# Fitting a nanobody to a patch of nonpolar and charged side chains

A binder for this site has to cover nonpolar side chains on β-strands while accommodating the charged and polar groups beside them, which are costly to bury without a partner. The target is a translation elongation factor EFTu/EF1A C-terminal domain-containing protein from Strongyloidea, possibly a single domain of it. Every structure and binding outcome here is computed, with nothing measured.

Target sequence: MALMSVSSKPLCCHRFVASLFLLSHSASHICVGFQATVCIGSVRQTAAIVDMDRPFLEQGKWATVMFELMSAPEHIRSGTPLILRQGRTKGMGEVINVIED

Starting nanobody: QVQLVESGGGSVQAGGSLRLSCAASGNISGVFAMGWFRQGPGKEREGVASIRRRIGYAYYTDSVKGRFTISQDNAKNTIYLQMNSLKPEDTAMYFCAGSTNLEALIRNLELFDYWGRGTQVTVSS

Predicted starting complex, target first:
Amino acid sequence: MALMSVSSKPLCCHRFVASLFLLSHSASHICVGFQATVCIGSVRQTAAIVDMDRPFLEQGKWATVMFELMSAPEHIRSGTPLILRQGRTKGMGEVINVIED
Amino acid sequence: QVQLVESGGGSVQAGGSLRLSCAASGNISGVFAMGWFRQGPGKEREGVASIRRRIGYAYYTDSVKGRFTISQDNAKNTIYLQMNSLKPEDTAMYFCAGSTNLEALIRNLELFDYWGRGTQVTVSS
């Protein structure tokens, strides 16, 4: 794969902000406190939603979400696609900003 | 609709300390981040520190890490900047700012919606 869209260096972080589209969810919505596996390039780890720009996120909608990694910090680059999975819950999005440690 | 008022600036010798305050009034329920920016003589305005109001996470520019501490008192809608081990290079007008954008970081000056008038900090050698 060509690296034609790489624009920033990965930053070591516990927290980052992403756009998130909720594709499917077994309940009516997700909100602050929800935990799921995030996949960001080679990073695969549990993250918690610690803040959102709306009170809850329903299937078929977008939100801007602040995530906190639950285990260890990771090297994450802004602009990287994000996949979210937990049981029957699925979402997709993109890393917008990384809060360097 | 949100007003920010800084205080605590002044003159101090190198190695000294100052504590800045920024009181917010108005409807701040939609403000996700507050922080401090500074502008030295002939320089561009730059981010210094910010705090995420709901979760308390603090973020600092590299040049002030370990010397400056940002904090908040949500009962008073006030943030503080404790500035220790001050250097002449810290001389600047210091501005309080707030953002209604969740993604705003101190490197994203353009995402800060509310600004104070500033307070001068002068550090002499």

In the starting model, CDR1 rests Phe32 on target Asp53. In CDR2, Arg54 forms a salt bridge with target Asp51, while Arg52, Ile55, Tyr57 and Tyr59 lie against target Met66, Val50, Arg15 and Ile99, respectively. CDR3 contributes Leu102, Glu103, Leu105, Arg107 and Asn108. Residues are numbered sequentially along each chain. Each design applies its swaps to the best design so far and is compared with it.

## R54E/L102F

R54E/L102F is predicted to bind far more weakly than the start. Binder Leu102 originally nestles among target Asp51, Met52, Thr64 and Val65, and the variant has no reliable pose. Glutamate at 54 would face a like charge on target Asp51, and phenylalanine may overfill the leucine's space.

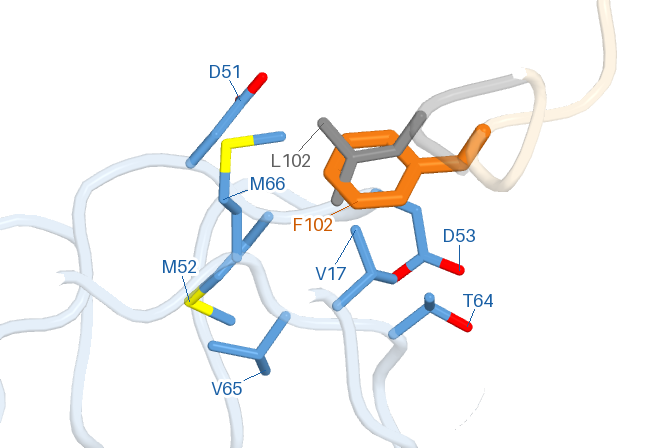
L102F, with the old side chain in gray, the new in orange, and target residues including Met52, Thr64 and Val65 in blue. The close-ups each come from a single predicted structure, whose polar contacts are dashed; the description keeps to bonds found in a majority of the models.

## R52M/R54I/L105A

R52M/R54I/L105A comes out far behind in the prediction and cannot be placed with confidence. Isoleucine cannot reproduce the salt bridge to target Asp51, and alanine would give up much of binder Leu105's contact with target Asn97 and Ile99. The effect of methionine beside target Met66 cannot be separated out.

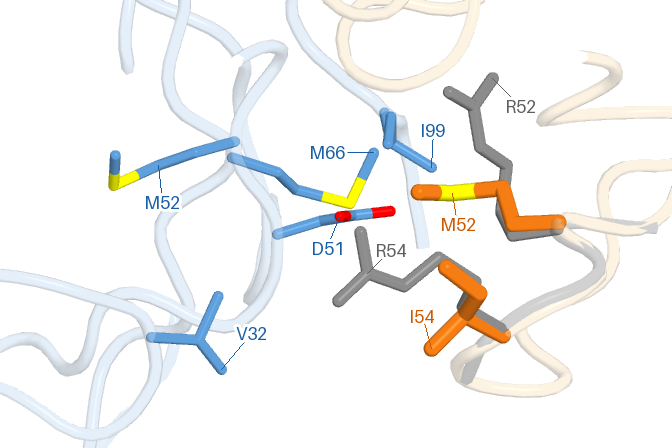
R54I and R52M laid onto the earlier pose, near target Asp51, Met66 and Ile99.

## I55T/R107K

With I55T/R107K, predicted binding is reduced. Binder Thr55 still meets target Val50, but brings a hydroxyl to a nonpolar contact. Binder Arg107 hydrogen-bonds to target Asn97 and the Val98 backbone, whereas the shorter lysine only grazes them. Either change could account for the loss.

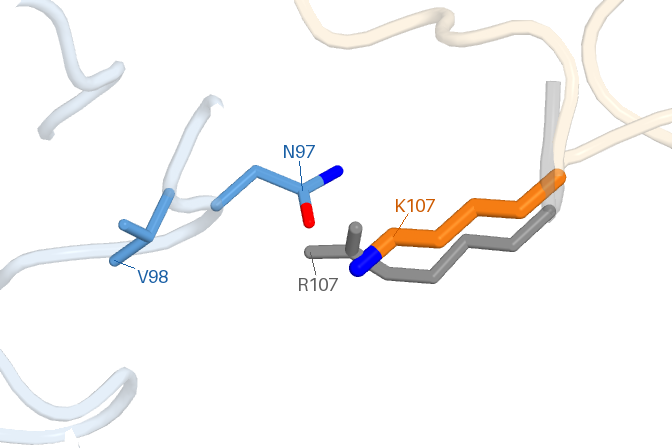
R107K beside target Asn97 and Val98.

## I55R/Y57N/R107V

I55R/Y57N/R107V is predicted to diminish binding sharply. No dependable pose emerges, but the earlier contacts suggest several costs. Arginine puts a charge by target Val50, asparagine removes the ring lying on target Arg15, and valine's side chain cannot hydrogen-bond to target Asn97.

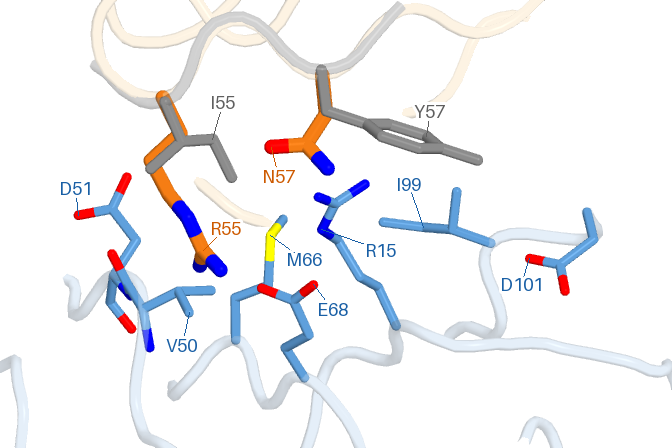
I55R and Y57N overlaid on the earlier pose, with target Arg15, Val50 and Met66.

## F32E/L105F

With F32E/L105F, predicted binding falls steeply, and the binder's placement becomes uncertain. The ring resting on target Asp53 becomes a carboxylate, which that aspartate would probably repel. At binder position 105, a rigid ring may fit target Asn97 and Ile99 less well than leucine does.

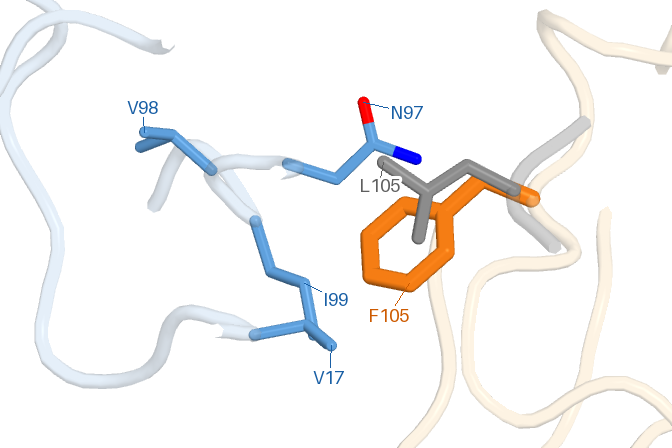
L105F set onto the earlier pose, beside target Asn97, Val98 and Ile99.

## F32G/I55F/L102Y

F32G/I55F/L102Y is predicted to bind much more weakly, with no settled pose. Glycine removes the side chain covering target Asp53, while the other swaps put aromatic rings where aliphatic groups meet target Val50 and the patch around Val65. Lost contact and crowding are both plausible.

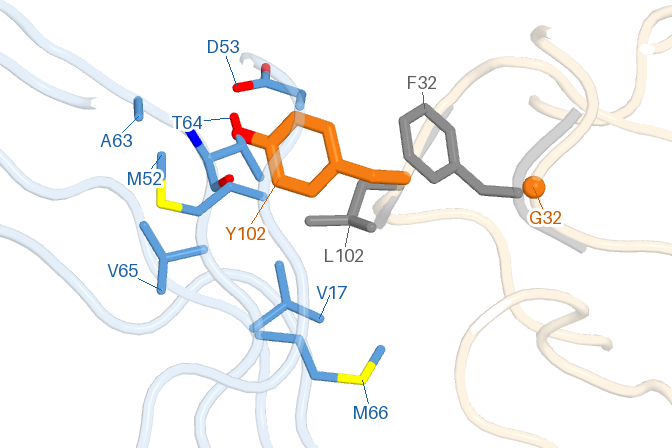
L102Y and F32G on the earlier pose, with target Met52, Asp53, Thr64 and Val65.

## R54H/Y59R/E103N

The prediction puts R54H/Y59R/E103N far behind and yields no trustworthy complex. Histidine, short and mostly neutral, is probably a poor partner for target Asp51. Arginine brings charge to where binder Tyr59 touches target Ile99, and asparagine replaces the glutamate lying along target Val17 and Ile96.

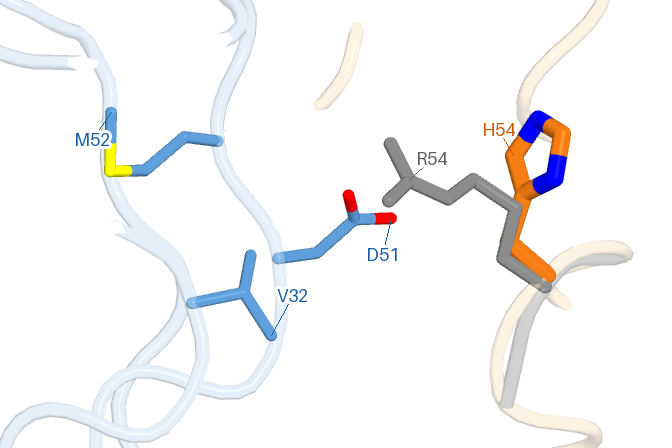
R54H superimposed on the earlier pose, near target Asp51 and Met52.

## Y57K/R107K

Y57K/R107K greatly reduces predicted binding, so the start remains the best design so far. The pose is unresolved, but lysine in place of binder Tyr57 could repel target Arg15. Lysine at 107 may again miss arginine's hydrogen bonds to target Asn97 and Val98.

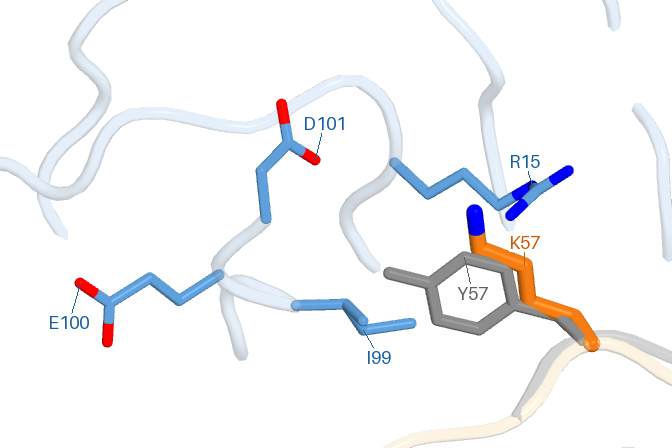
Y57K laid onto the earlier pose, with target Arg15, Ile99 and Glu100.

## R52Y/I55V/E103S

R52Y/I55V/E103S is predicted to bind more tightly and becomes the best design so far. Binder Tyr52 keeps the contact with target Met66 and adds Ile99, while binder Val55 reaches target Met66 as well as Val50. Binder Ser103 gives up glutamate's packing but retains the backbone hydrogen bond to target Asn97.

Nearby, binder Tyr57 gains a hydrogen bond to target Arg15 and contact with Met66. Binder Tyr59 and Leu105 leave target Ile99, and binder Arg107 loses its bond to target Asn97. Better nonpolar coverage of target Met66 may outweigh these losses, though no swap is tested alone.

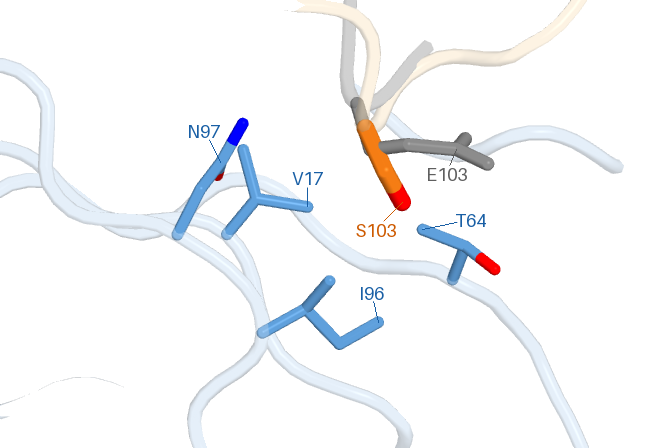
E103S among target Val17, Thr64, Ile96 and Asn97.

## F32Y/L102W/S103T

F32Y/L102W/S103T is predicted to diminish binding severely, leaving no convincing pose. Binder Leu102 sits among target Asp51, Met52, Thr64, Val65 and Met66, where tryptophan is probably too large. The other swaps add a hydroxyl to the ring covering target Asp51 to Asp53 and a methyl branch near target Asn97, and either may contribute.

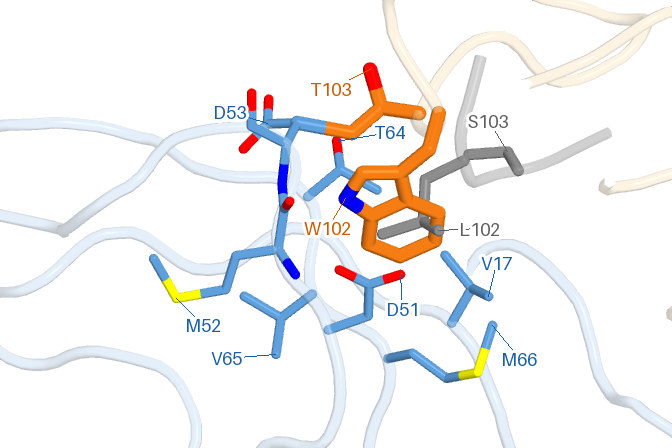
L102W and S103T with target Val17, Met52, Thr64 and Val65.

## Y57S/R107S

Y57S/R107S comes out ahead in the prediction, and both swaps carry forward. Binder Tyr57 hydrogen-bonds to target Arg15 and Glu68 and lies against Arg15 and Met66. Of these contacts, serine keeps only the Arg15 bond, but it also meets target Ile99, and binder Val55 gains a backbone hydrogen bond to target Arg15. The smaller residue may let CDR2 settle closer. Binder position 107 has no stable contact before or after.

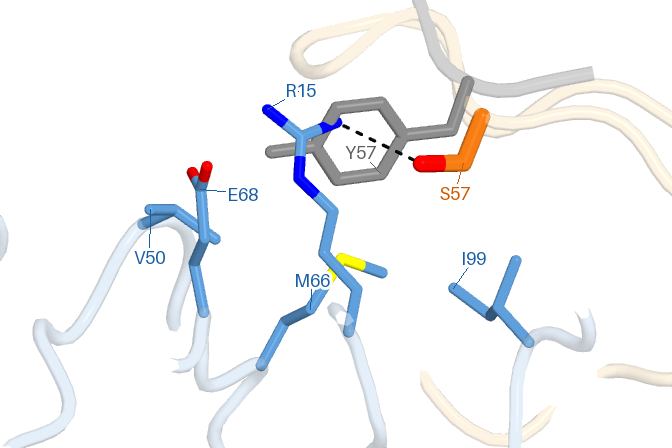
Y57S near target Arg15, Met66, Glu68 and Ile99.

## Y52L/S57E/N101W

With Y52L/S57E/N101W, predicted binding is greatly reduced and the binder adopts a different pose. Binder Leu52 merely brushes target Asp53, abandoning tyrosine's contacts with Met66 and Ile99, and binder Glu57 loses serine's hold on target Arg15 and Ile99. Binder Trp101 meets target Asp51, where asparagine had no lasting contact, but this apparently does not compensate.

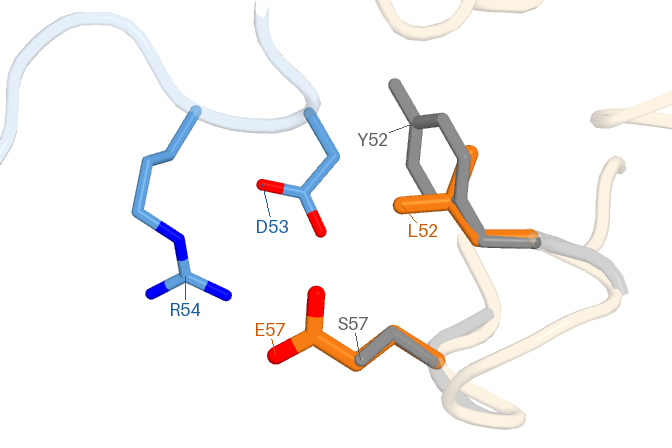
Y52L and S57E, with the old binder laid onto the new pose, beside target Asp53 and target Arg54.

## A33L/A58T/L111Q

A33L/A58T/L111Q is predicted to boost binding and becomes the best design so far. None of the new side chains consistently touches the target, and of the old ones only Ala58 skims target Ile99. Elsewhere, binder Ser103 gains contact with target Ile96, while binder Lys65 loses a salt bridge to target Glu100. The contacts do not clearly explain the gain.

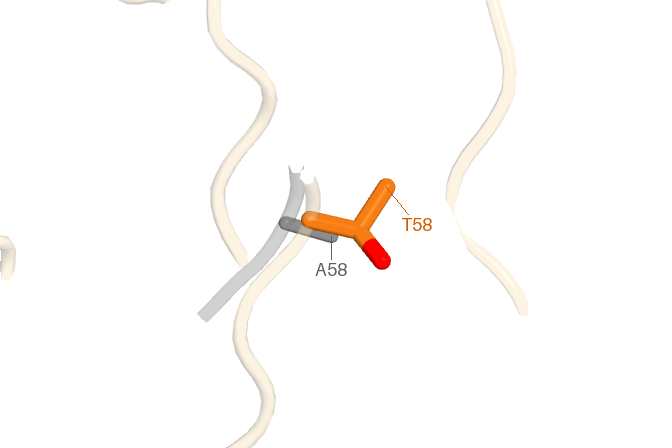
A58T, with no target residue near enough to draw.

## V55E/S57D/S103Q

V55E/S57D/S103Q is predicted to bind far more weakly, and no reliable placement is found. Glutamate would put charge where binder Val55 covers target Val50 and Met66. Aspartate might be expected to pair with target Arg15, but does not rescue the combination. Glutamine may disturb the fit that binder Ser103 has at target Ile96 and Asn97.

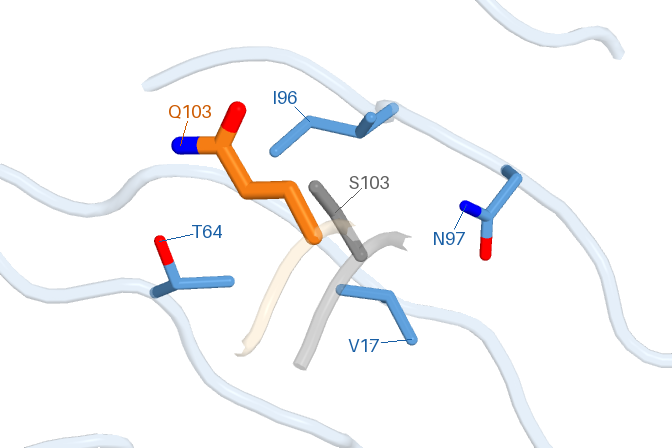
S103Q overlaid on the earlier pose, with target Val17, Thr64, Ile96 and Asn97.

## Y52L/S103Y

Y52L/S103Y lands far behind in the prediction, with its pose in doubt. Leucine may be unable to span target Met66 and Ile99 as binder Tyr52 does. Tyrosine at 103 adds considerable bulk next to the backbone hydrogen bond with target Asn97.

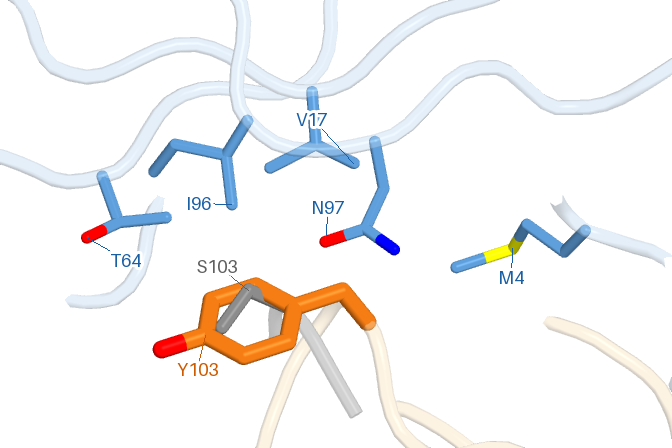
S103Y beside target Val17, Thr64, Ile96 and Asn97.

## F32H/S103Y/A104G

For F32H/S103Y/A104G, predicted binding is much reduced. Binder His32 trades phenylalanine's packing for hydrogen bonds to target Asp51 and the Met52 backbone, while binder Arg54 loses its own bond to that backbone. Binder Tyr103 lies on target Thr64 and Ile96 but lacks the backbone bond to Asn97, and glycine drops alanine's faint touch on that same asparagine.

Binder Val55 and Leu102 gain packing against target Arg15 and Asp53, respectively. The new contacts seem to be worth less than those displaced, and glycine may also loosen CDR3.

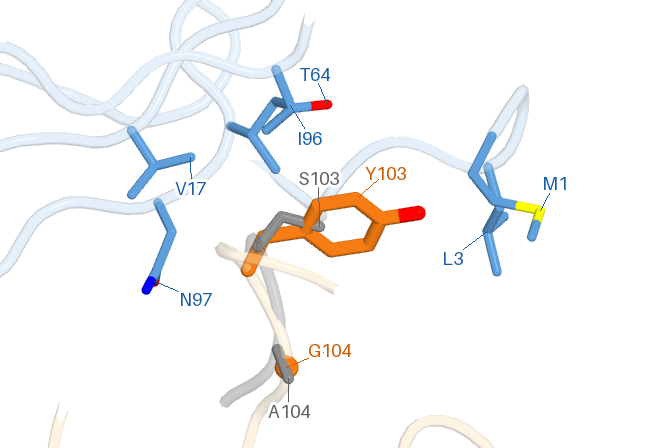
S103Y and A104G with target Thr64, Ile96 and Asn97.

## Y52M/R54N/S57E

Y52M/R54N/S57E is predicted to bind much more weakly, and the model offers no firm position for the binder. Neutral asparagine cannot keep binder Arg54's salt bridge with target Asp51 and may be too short to reach the Met52 backbone. Flexible methionine may cover target Met66 and Ile99 less well than the tyrosine ring, and glutamate adds bulk and charge where binder Ser57 meets target Arg15 and Ile99.

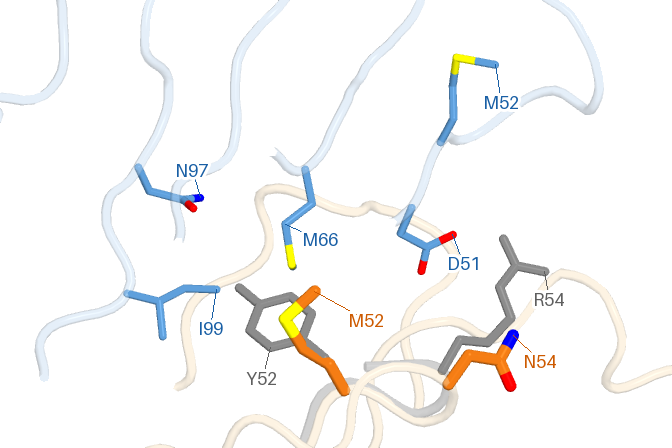
R54N and Y52M laid onto the earlier pose, with target Asp51, Met52, Met66 and Ile99.

## A33L/R52Y/I55V/Y57S/A58T/E103S/R107S/L111Q

The best design overall combines R52Y/I55V/E103S, Y57S/R107S and A33L/A58T/L111Q. It is predicted to bind far more tightly than the start, and its interface is modelled with confidence.

Final sequence: QVQLVESGGGSVQAGGSLRLSCAASGNISGVFLMGWFRQGPGKEREGVASIYRRVGSTYYTDSVKGRFTISQDNAKNTIYLQMNSLKPEDTAMYFCAGSTNLSALISNLEQFDYWGRGTQVTVSS

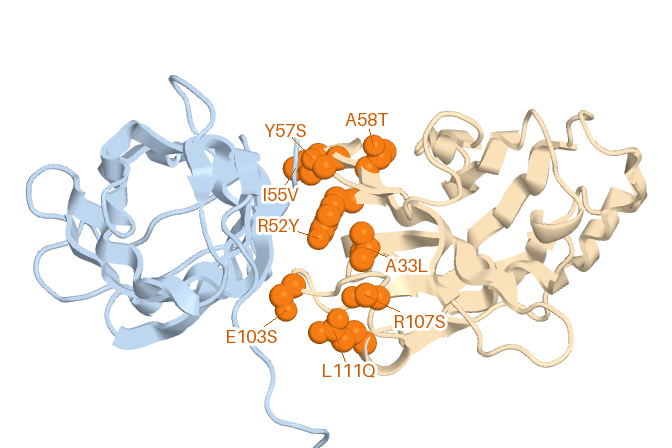
The final complex, with the target in pale blue, the binder in pale orange and the side chains that differ from the start as orange spheres.

## What this target wants from a binder

Because the swaps come in groups, preferences at single positions are inferences. The predictions favor closely fitted nonpolar contacts: binder Tyr52 across target Met66 and Ile99, a compact valine at 55 on target Val50 and Met66, and leucine at 102 among target Asp51, Met52, Thr64 and Val65. Binder Phe32 covers target Asp51 to Asp53, and binder Leu105 rests on target Asn97.

For the polar groups, they favor arginine at binder position 54, which pairs with target Asp51 and bonds to the Met52 backbone. Small serines suit binder positions 57 and 103, the first hydrogen-bonding to target Arg15 and the second preserving a backbone bond to target Asn97.

The predictions disfavor designs that replace binder Phe32 or Arg54, put an aromatic ring at 102 or 103, place charge at 55 or 57, or exchange Tyr52 for leucine or methionine.